A site built mostly from β-strands poses an awkward chemical problem: a binder must cover exposed hydrophobic side chains while satisfying the hydroxyls, charges and backbone groups among them. Here that surface belonged to holo-[acyl-carrier-protein] synthase from Burkholderiaceae, and the binder was a nanobody. Every structure and verdict below came from computation, with no affinity measured.

Target sequence: MAIYGIGTDIVQVSRVAAVMTRTNGRFAEKVLGPDELRVYHARHARSAARGLAFLATRFSAKEAFSKAIGLGMHWPMTWRALQTLNKPSGEPMVVASGELAEWLDARGITARVTISDERDYAVSFVIAETAQAGAADIAE

Starting nanobody: QLQLVESGGGLVQAGGSLRLSCTASGSYIMIGWFRQGPGKEREFVAYIIRSNGSTYYADSVKGRFTISRDNAKNTLYLQMNSLKSEDTAVYYCAAVVLNGKLLLVWGKGTRVTVSS

Folding the sequences together gives this model.
Amino acid sequence: MAIYGIGTDIVQVSRVAAVMTRTNGRFAEKVLGPDELRVYHARHARSAARGLAFLATRFSAKEAFSKAIGLGMHWPMTWRALQTLNKPSGEPMVVASGELAEWLDARGITARVTISDERDYAVSFVIAETAQAGAADIAE
Amino acid sequence: QLQLVESGGGLVQAGGSLRLSCTASGSYIMIGWFRQGPGKEREFVAYIIRSNGSTYYADSVKGRFTISRDNAKNTLYLQMNSLKSEDTAVYYCAAVVLNGKLLLVWGKGTRVTVSS
Repeated sequence: MAIYGIGTDIVQVSRVAAVMTRTNGRFAEKVLGPDELRVYHARHARSAARGLAFLATRFSAKEAFSKAIGLGMHWPMTWRALQTLNKPSGEPMVVASGELAEWLDARGITARVTISDERDYAVSFVIAETAQAGAADIAE
Repeated sequence: QLQLVESGGGLVQAGGSLRLSCTASGSYIMIGWFRQGPGKEREFVAYIIRSNGSTYYADSVKGRFTISRDNAKNTLYLQMNSLKSEDTAVYYCAAVVLNGKLLLVWGKGTRVTVSS
């Protein structure tokens, strides 16, 4: 598998907290996909700090992914279209939906996500890979 | 600035083994190996997360390569077994670091040639 792109992102937890305050909590609903939002609420019920930390990791993963695929936050990339979920093993995995999933499938792109959350920030590292030659990208 | 110094590359016969090393001059968040074969694009090989030691491998090397580290020496290793001609490449150490901002730092690479 050839590297399609690599993306990284860092998010200060305090910045996410400020946006949550400013949006009266609606930021989580705008950013998180449905499965992520369920996990967010479960973590937030344990403590606001745990919910906030989770939100920061998923936000950074979406931003890192957007860089790895070369689109940024432009169609078909949206925050909610890309979820980072955990396998039963605890290993993170990306799940794309809708037009983003179709866009990735058309290019044979798969991605690996790695998250390192620290006390004050979250860091995400995404490797996008493809088996396809660059001929399809050239034609675009 | 973080520096990464690779060593251990060389010529080896197919079916043989080789161990690569990468010494880091400072702290990192994630560190791993990538490679670029002749006329090919750069590929992911393996990496480790510093905080919990979790490891990840490309499918093409699973079961043959083992990534590990010696924290006392701040050194990353790649044990390569059952080598194939397709493993011929320049192997790069790369790390994600926080130095005021988030950076992806690359080593200069070490050449591995697998002869038949």

Numbering is sequential along each chain and follows no antibody scheme. In the starting model, binder F34 and F44 lay against target I127 and its neighbours, while binder R42 paired its backbone with that of target I3.

The first mutant combined I to L at position 29, S to A at position 51 and L to M at position 104. Computed binding went down. Originally, binder I29 rested on target V123, S51 grazed target S116, and L104 met target I6. The mutant could not be placed reliably, so the contacts offered no explanation.

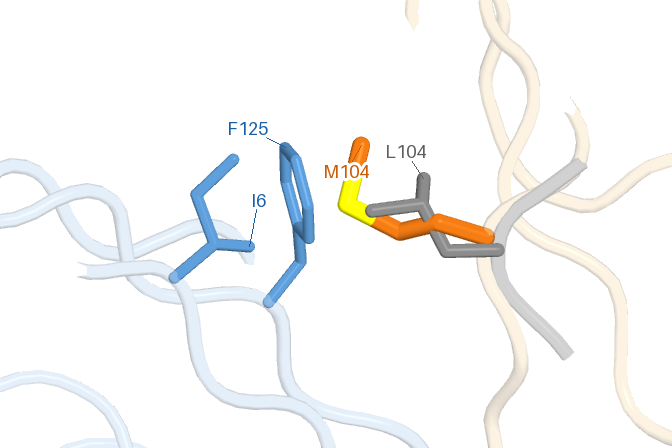
L to M at position 104, overlaid on the earlier pose near target I6 and F125, with the old side chain gray, the new one orange and target residues blue. Throughout, dashed lines are the polar contacts of just the one model drawn; the description keeps to bonds found in a majority of the models.

S to Y at position 51 was predicted to be harmful. The serine had only brushed target S116. A phenol ring may have been too bulky there, but without a trustworthy pose that remained a guess.

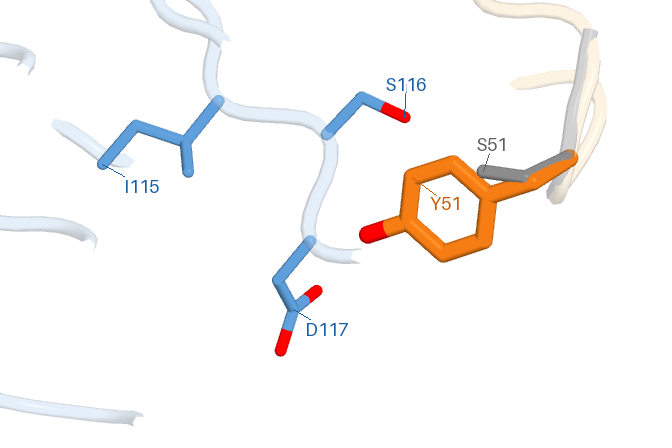
S to Y at position 51, overlaid on the earlier pose beside target I115, S116 and D117.

S to Q at position 51 with L to V at position 98 was predicted to be tolerated. The glutamine formed hydrogen bonds to target S116 and the D117 backbone, while the shorter valine nearly lost the leucine's contact with target I10. A gain and a loss may have cancelled, and the starting design remained the current lead.

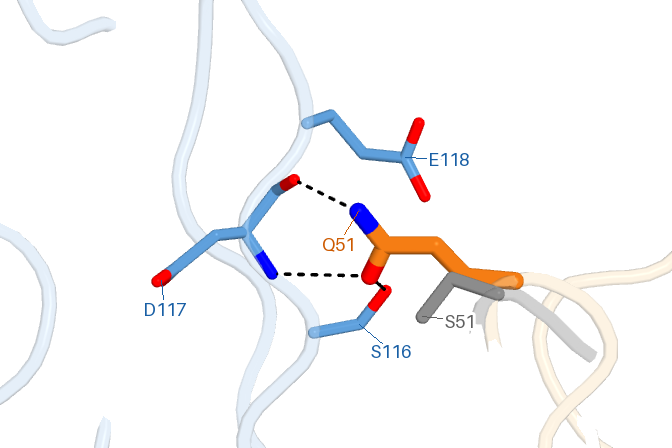
S to Q at position 51, with target S116, D117 and E118.

With M to P at position 30 and L to M at position 98, predicted affinity decreased sharply. Binder M30 had covered target T114, V123 and F125, and L98 had covered target I10. No dependable pose emerged. Proline restricts the backbone and removes an amide hydrogen, a plausible cause, although it was not tested alone.

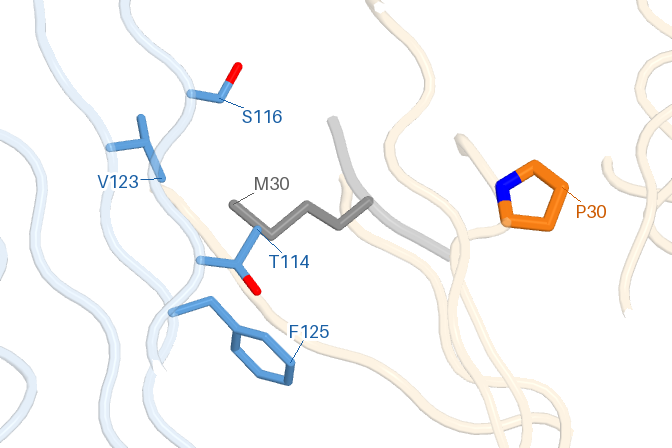
M to P at position 30, overlaid on the earlier pose near target T114, V123 and F125.

I to Y at position 29 was predicted to be advantageous. Isoleucine had reached only target V123. Tyrosine kept that contact, extended to target E118 and Y121, and hydrogen-bonded to the latter. A ring tipped with a hydroxyl probably suited this partly polar patch. This mutant became the current lead.

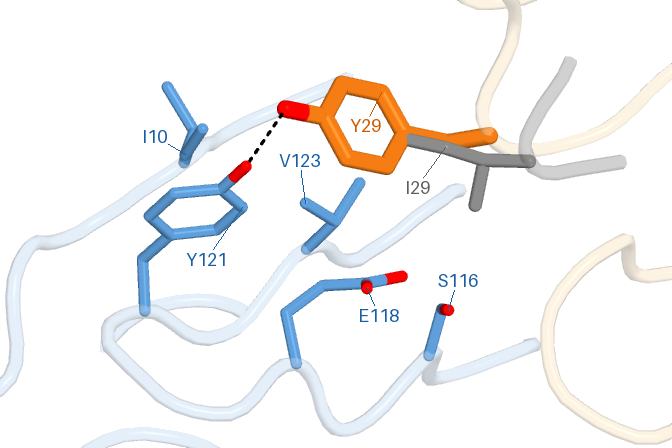
I to Y at position 29, with target E118, Y121 and V123.

Y to W at position 47 was inferior by the score. In the current lead, the tyrosine leaned on target F125, whereas tryptophan touched both F125 and T114. The added contact did not explain the decline, though the larger ring may have fitted less comfortably.

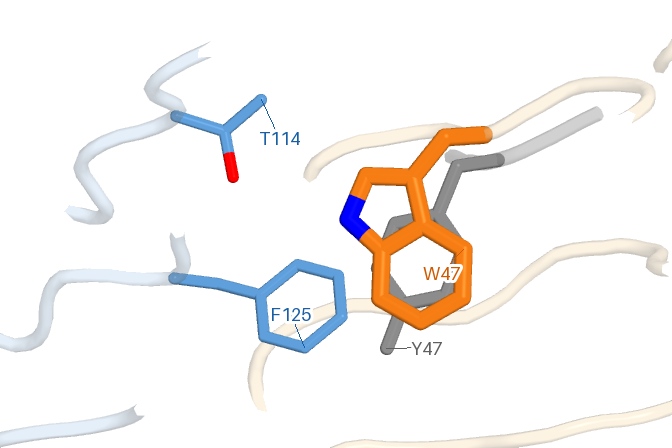
Y to W at position 47, with target T114 and F125.

Y to L at position 29, M to P at position 30 and L to I at position 104 were together predicted to be severely damaging. The mutant's placement was uncertain. It gave up the hydroxyl that had bonded to target Y121, the methionine spanning target T114 to S116 and V123 to F125, and the leucine against target I6 and F125. Both mutants with proline at position 30 fared very badly, which suggested a shared cause without proving one.

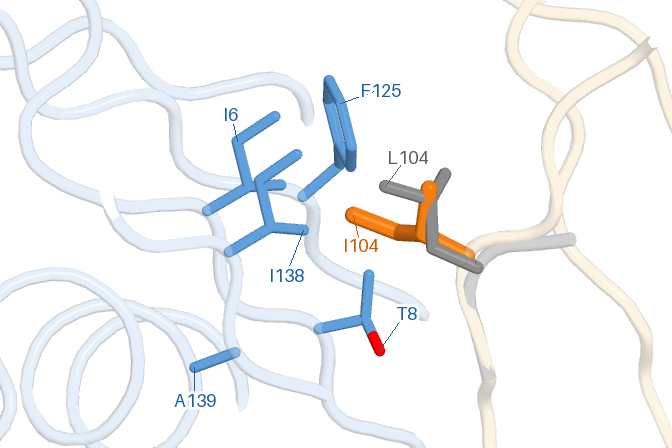
L to I at position 104, with target I6, T8 and F125.

After L to K at position 98, L to I at position 102 and L to F at position 103, computed binding went down. Each kept its partners: target I10 for position 98, target T8, D9, I10 and V123 for position 102, and a faint touch of target T8 for position 103. Binder W106 lost target I138, but no single edit could be blamed.

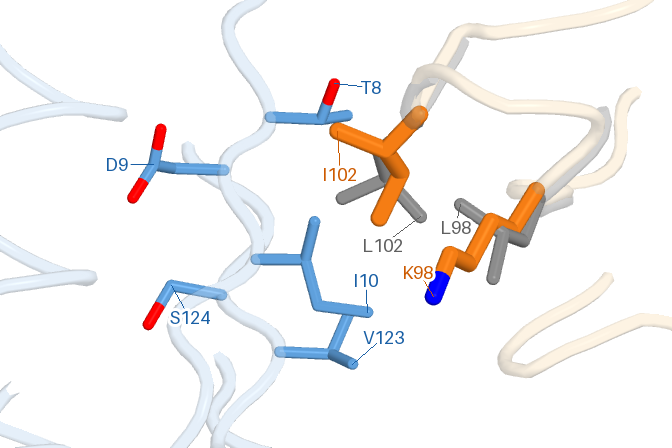
L to I at position 102 and L to K at position 98, with target T8, D9, I10 and V123.

I to H at position 49 with Y to L at position 56 was predicted to be harmful. Histidine exchanged contact with target T114 for I115, bonding to its backbone, while position 56 left target E91 and T114 for R112. Binder S51 also lost the hydrogen bond it had made to target S116 in the current lead. The new bond apparently did not repay these losses.

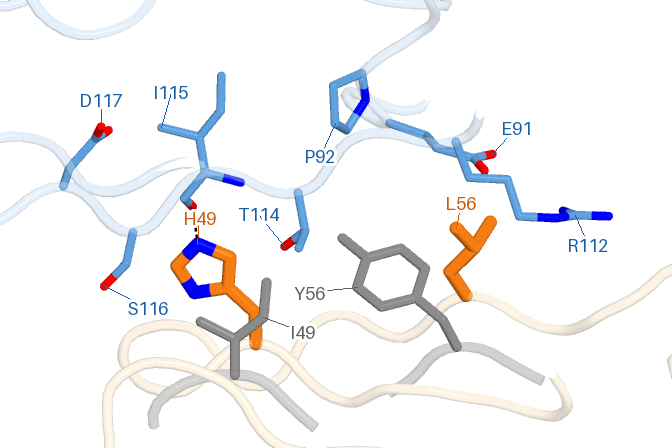
I to H at position 49 and Y to L at position 56, with target E91, R112, T114, I115 and S116.

Predicted affinity decreased with S to G at position 51. Glycine had no hydroxyl to offer target S116 and merely grazed target E118, while binder M30 and L104 each lost some packing. The serine's hydrogen bond may have helped seat the loop.

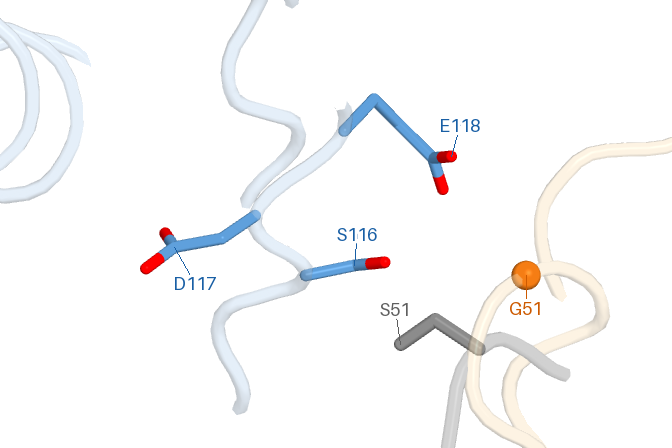
S to G at position 51, with target S116, D117 and E118.

With L to A at position 102, computed binding went up. Leucine had contacted target T8, D9, I10 and V123. Alanine gave up V123 but gained a backbone hydrogen bond to target T8, so the smaller side chain probably let the main chain approach the strand. Binder L98 picked up target V123, although M30 lost some contacts. A102 joined Y29 in the current lead.

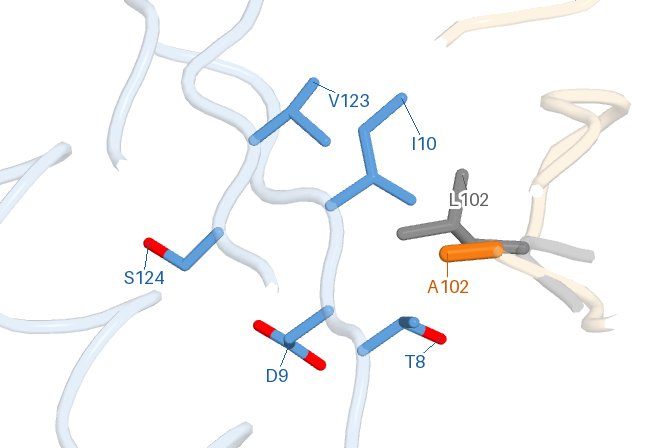
L to A at position 102, with target T8, D9, I10 and V123.

The mutant carrying M to I at position 30, L to P at position 98 and L to E at position 103 was superior by the score. The methionine had by then retained only target F125, and isoleucine added target T114. Proline let go of target I10 and V123, and position 103 stayed peripheral. Meanwhile, binder Y29 reached target I10 and E118, and binder R50 regained its original salt bridge to that glutamate. The credit could not be divided, and all three edits were carried forward.

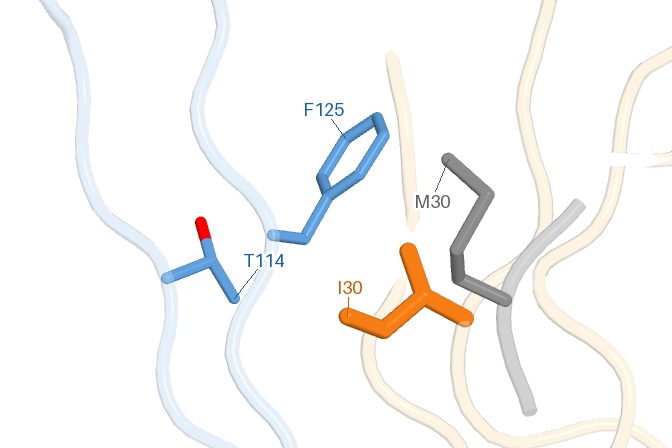
M to I at position 30, with target T114 and F125.

I to V at position 49 with S to Q at position 51 was predicted to be helpful. Valine largely withdrew from target T114 and S116, while glutamine replaced the serine's now marginal contacts with hydrogen bonds to target S116 and the D117 backbone. The same bonds had brought no net gain earlier, so their value probably depended on the accompanying residues. Both edits entered the current lead.

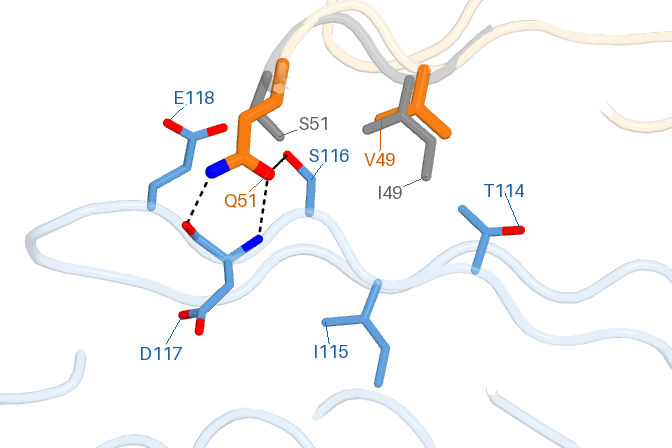
S to Q at position 51 and I to V at position 49, with target T114, S116 and D117.

V to T at position 49 was predicted to be damaging. Both residues only skimmed target T114, and binder Q51 even gained a hydrogen bond to target D117, so the contacts left the result unexplained. Since the two side chains have similar shapes, the added polarity may have been the cost.

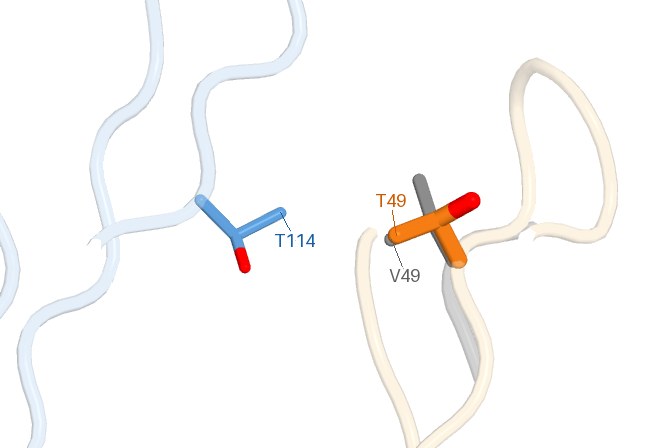
V to T at position 49, with target T114.

Y to M at position 29 left computed binding about the same. Methionine kept target Y121 and V123 but lost target I10 and the hydrogen bond. That suggested that reach mattered more than the hydroxyl, at least in this background. The current lead retained its tyrosine.

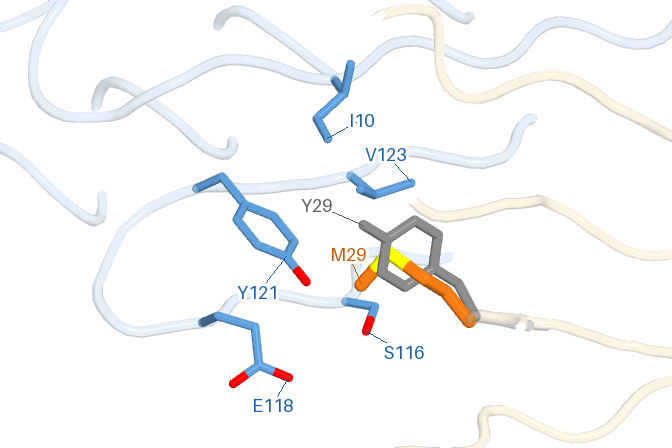
Y to M at position 29, with target I10, Y121 and V123.

Y to L at position 56, this time alone, was inferior by the score. Tyrosine had lightly touched target E91 and T114, and leucine again moved to target R112. Such faint original contacts hardly accounted for the decline.

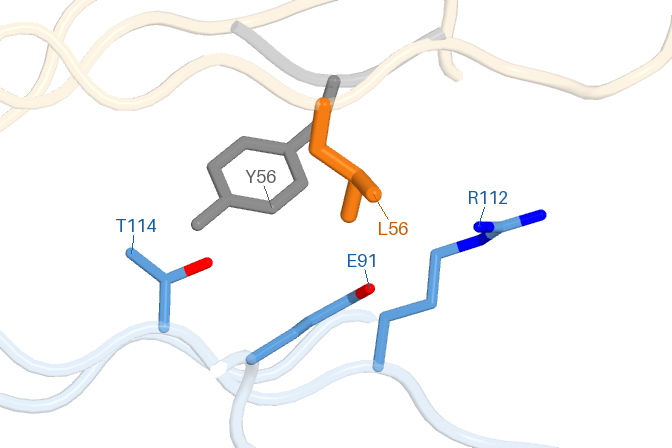
Y to L at position 56, with target E91, R112 and T114.

The best design overall carried Y29, I30, V49, Q51, P98, A102 and E103. It was far superior to the start by the score, and its interface was confidently modelled.

Final nanobody: QLQLVESGGGLVQAGGSLRLSCTASGSYYIIGWFRQGPGKEREFVAYIVRQNGSTYYADSVKGRFTISRDNAKNTLYLQMNSLKSEDTAVYYCAAVVPNGKAELVWGKGTRVTVSS

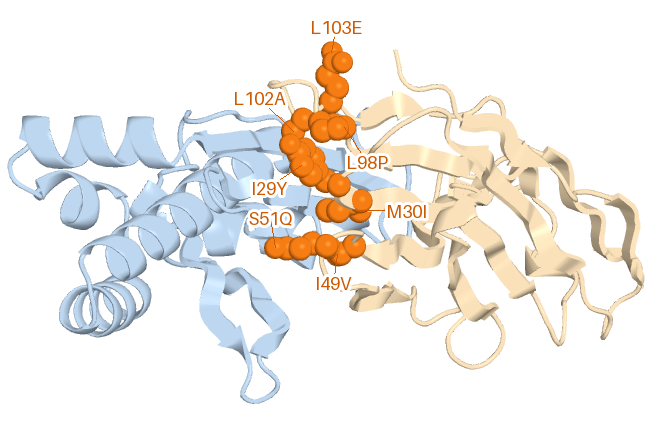
The final complex, with the target pale blue, the binder pale orange and side chains that differ from the start as orange spheres.

The predictions favored hydrophobic cover across the target's strands. Binder F34, F44, Y47, V96, L104 and W106 together covered target I3, I6, F125 and I127, although only positions 47 and 104 were varied. Position 29 suited a side chain long enough to reach beyond target V123, such as tyrosine or methionine, and position 30 accommodated a hydrophobic one against target F125. Hydrogen bonds completed the interface, from binder R42 to target I3, from a small residue at position 102 to target T8, and from glutamine at position 51, paired with valine at 49, to target S116 and D117. The predictions disfavored tryptophan at 47, threonine at 49, glycine or tyrosine at 51 and leucine at 56, and they penalized mutants containing proline at 30 most heavily.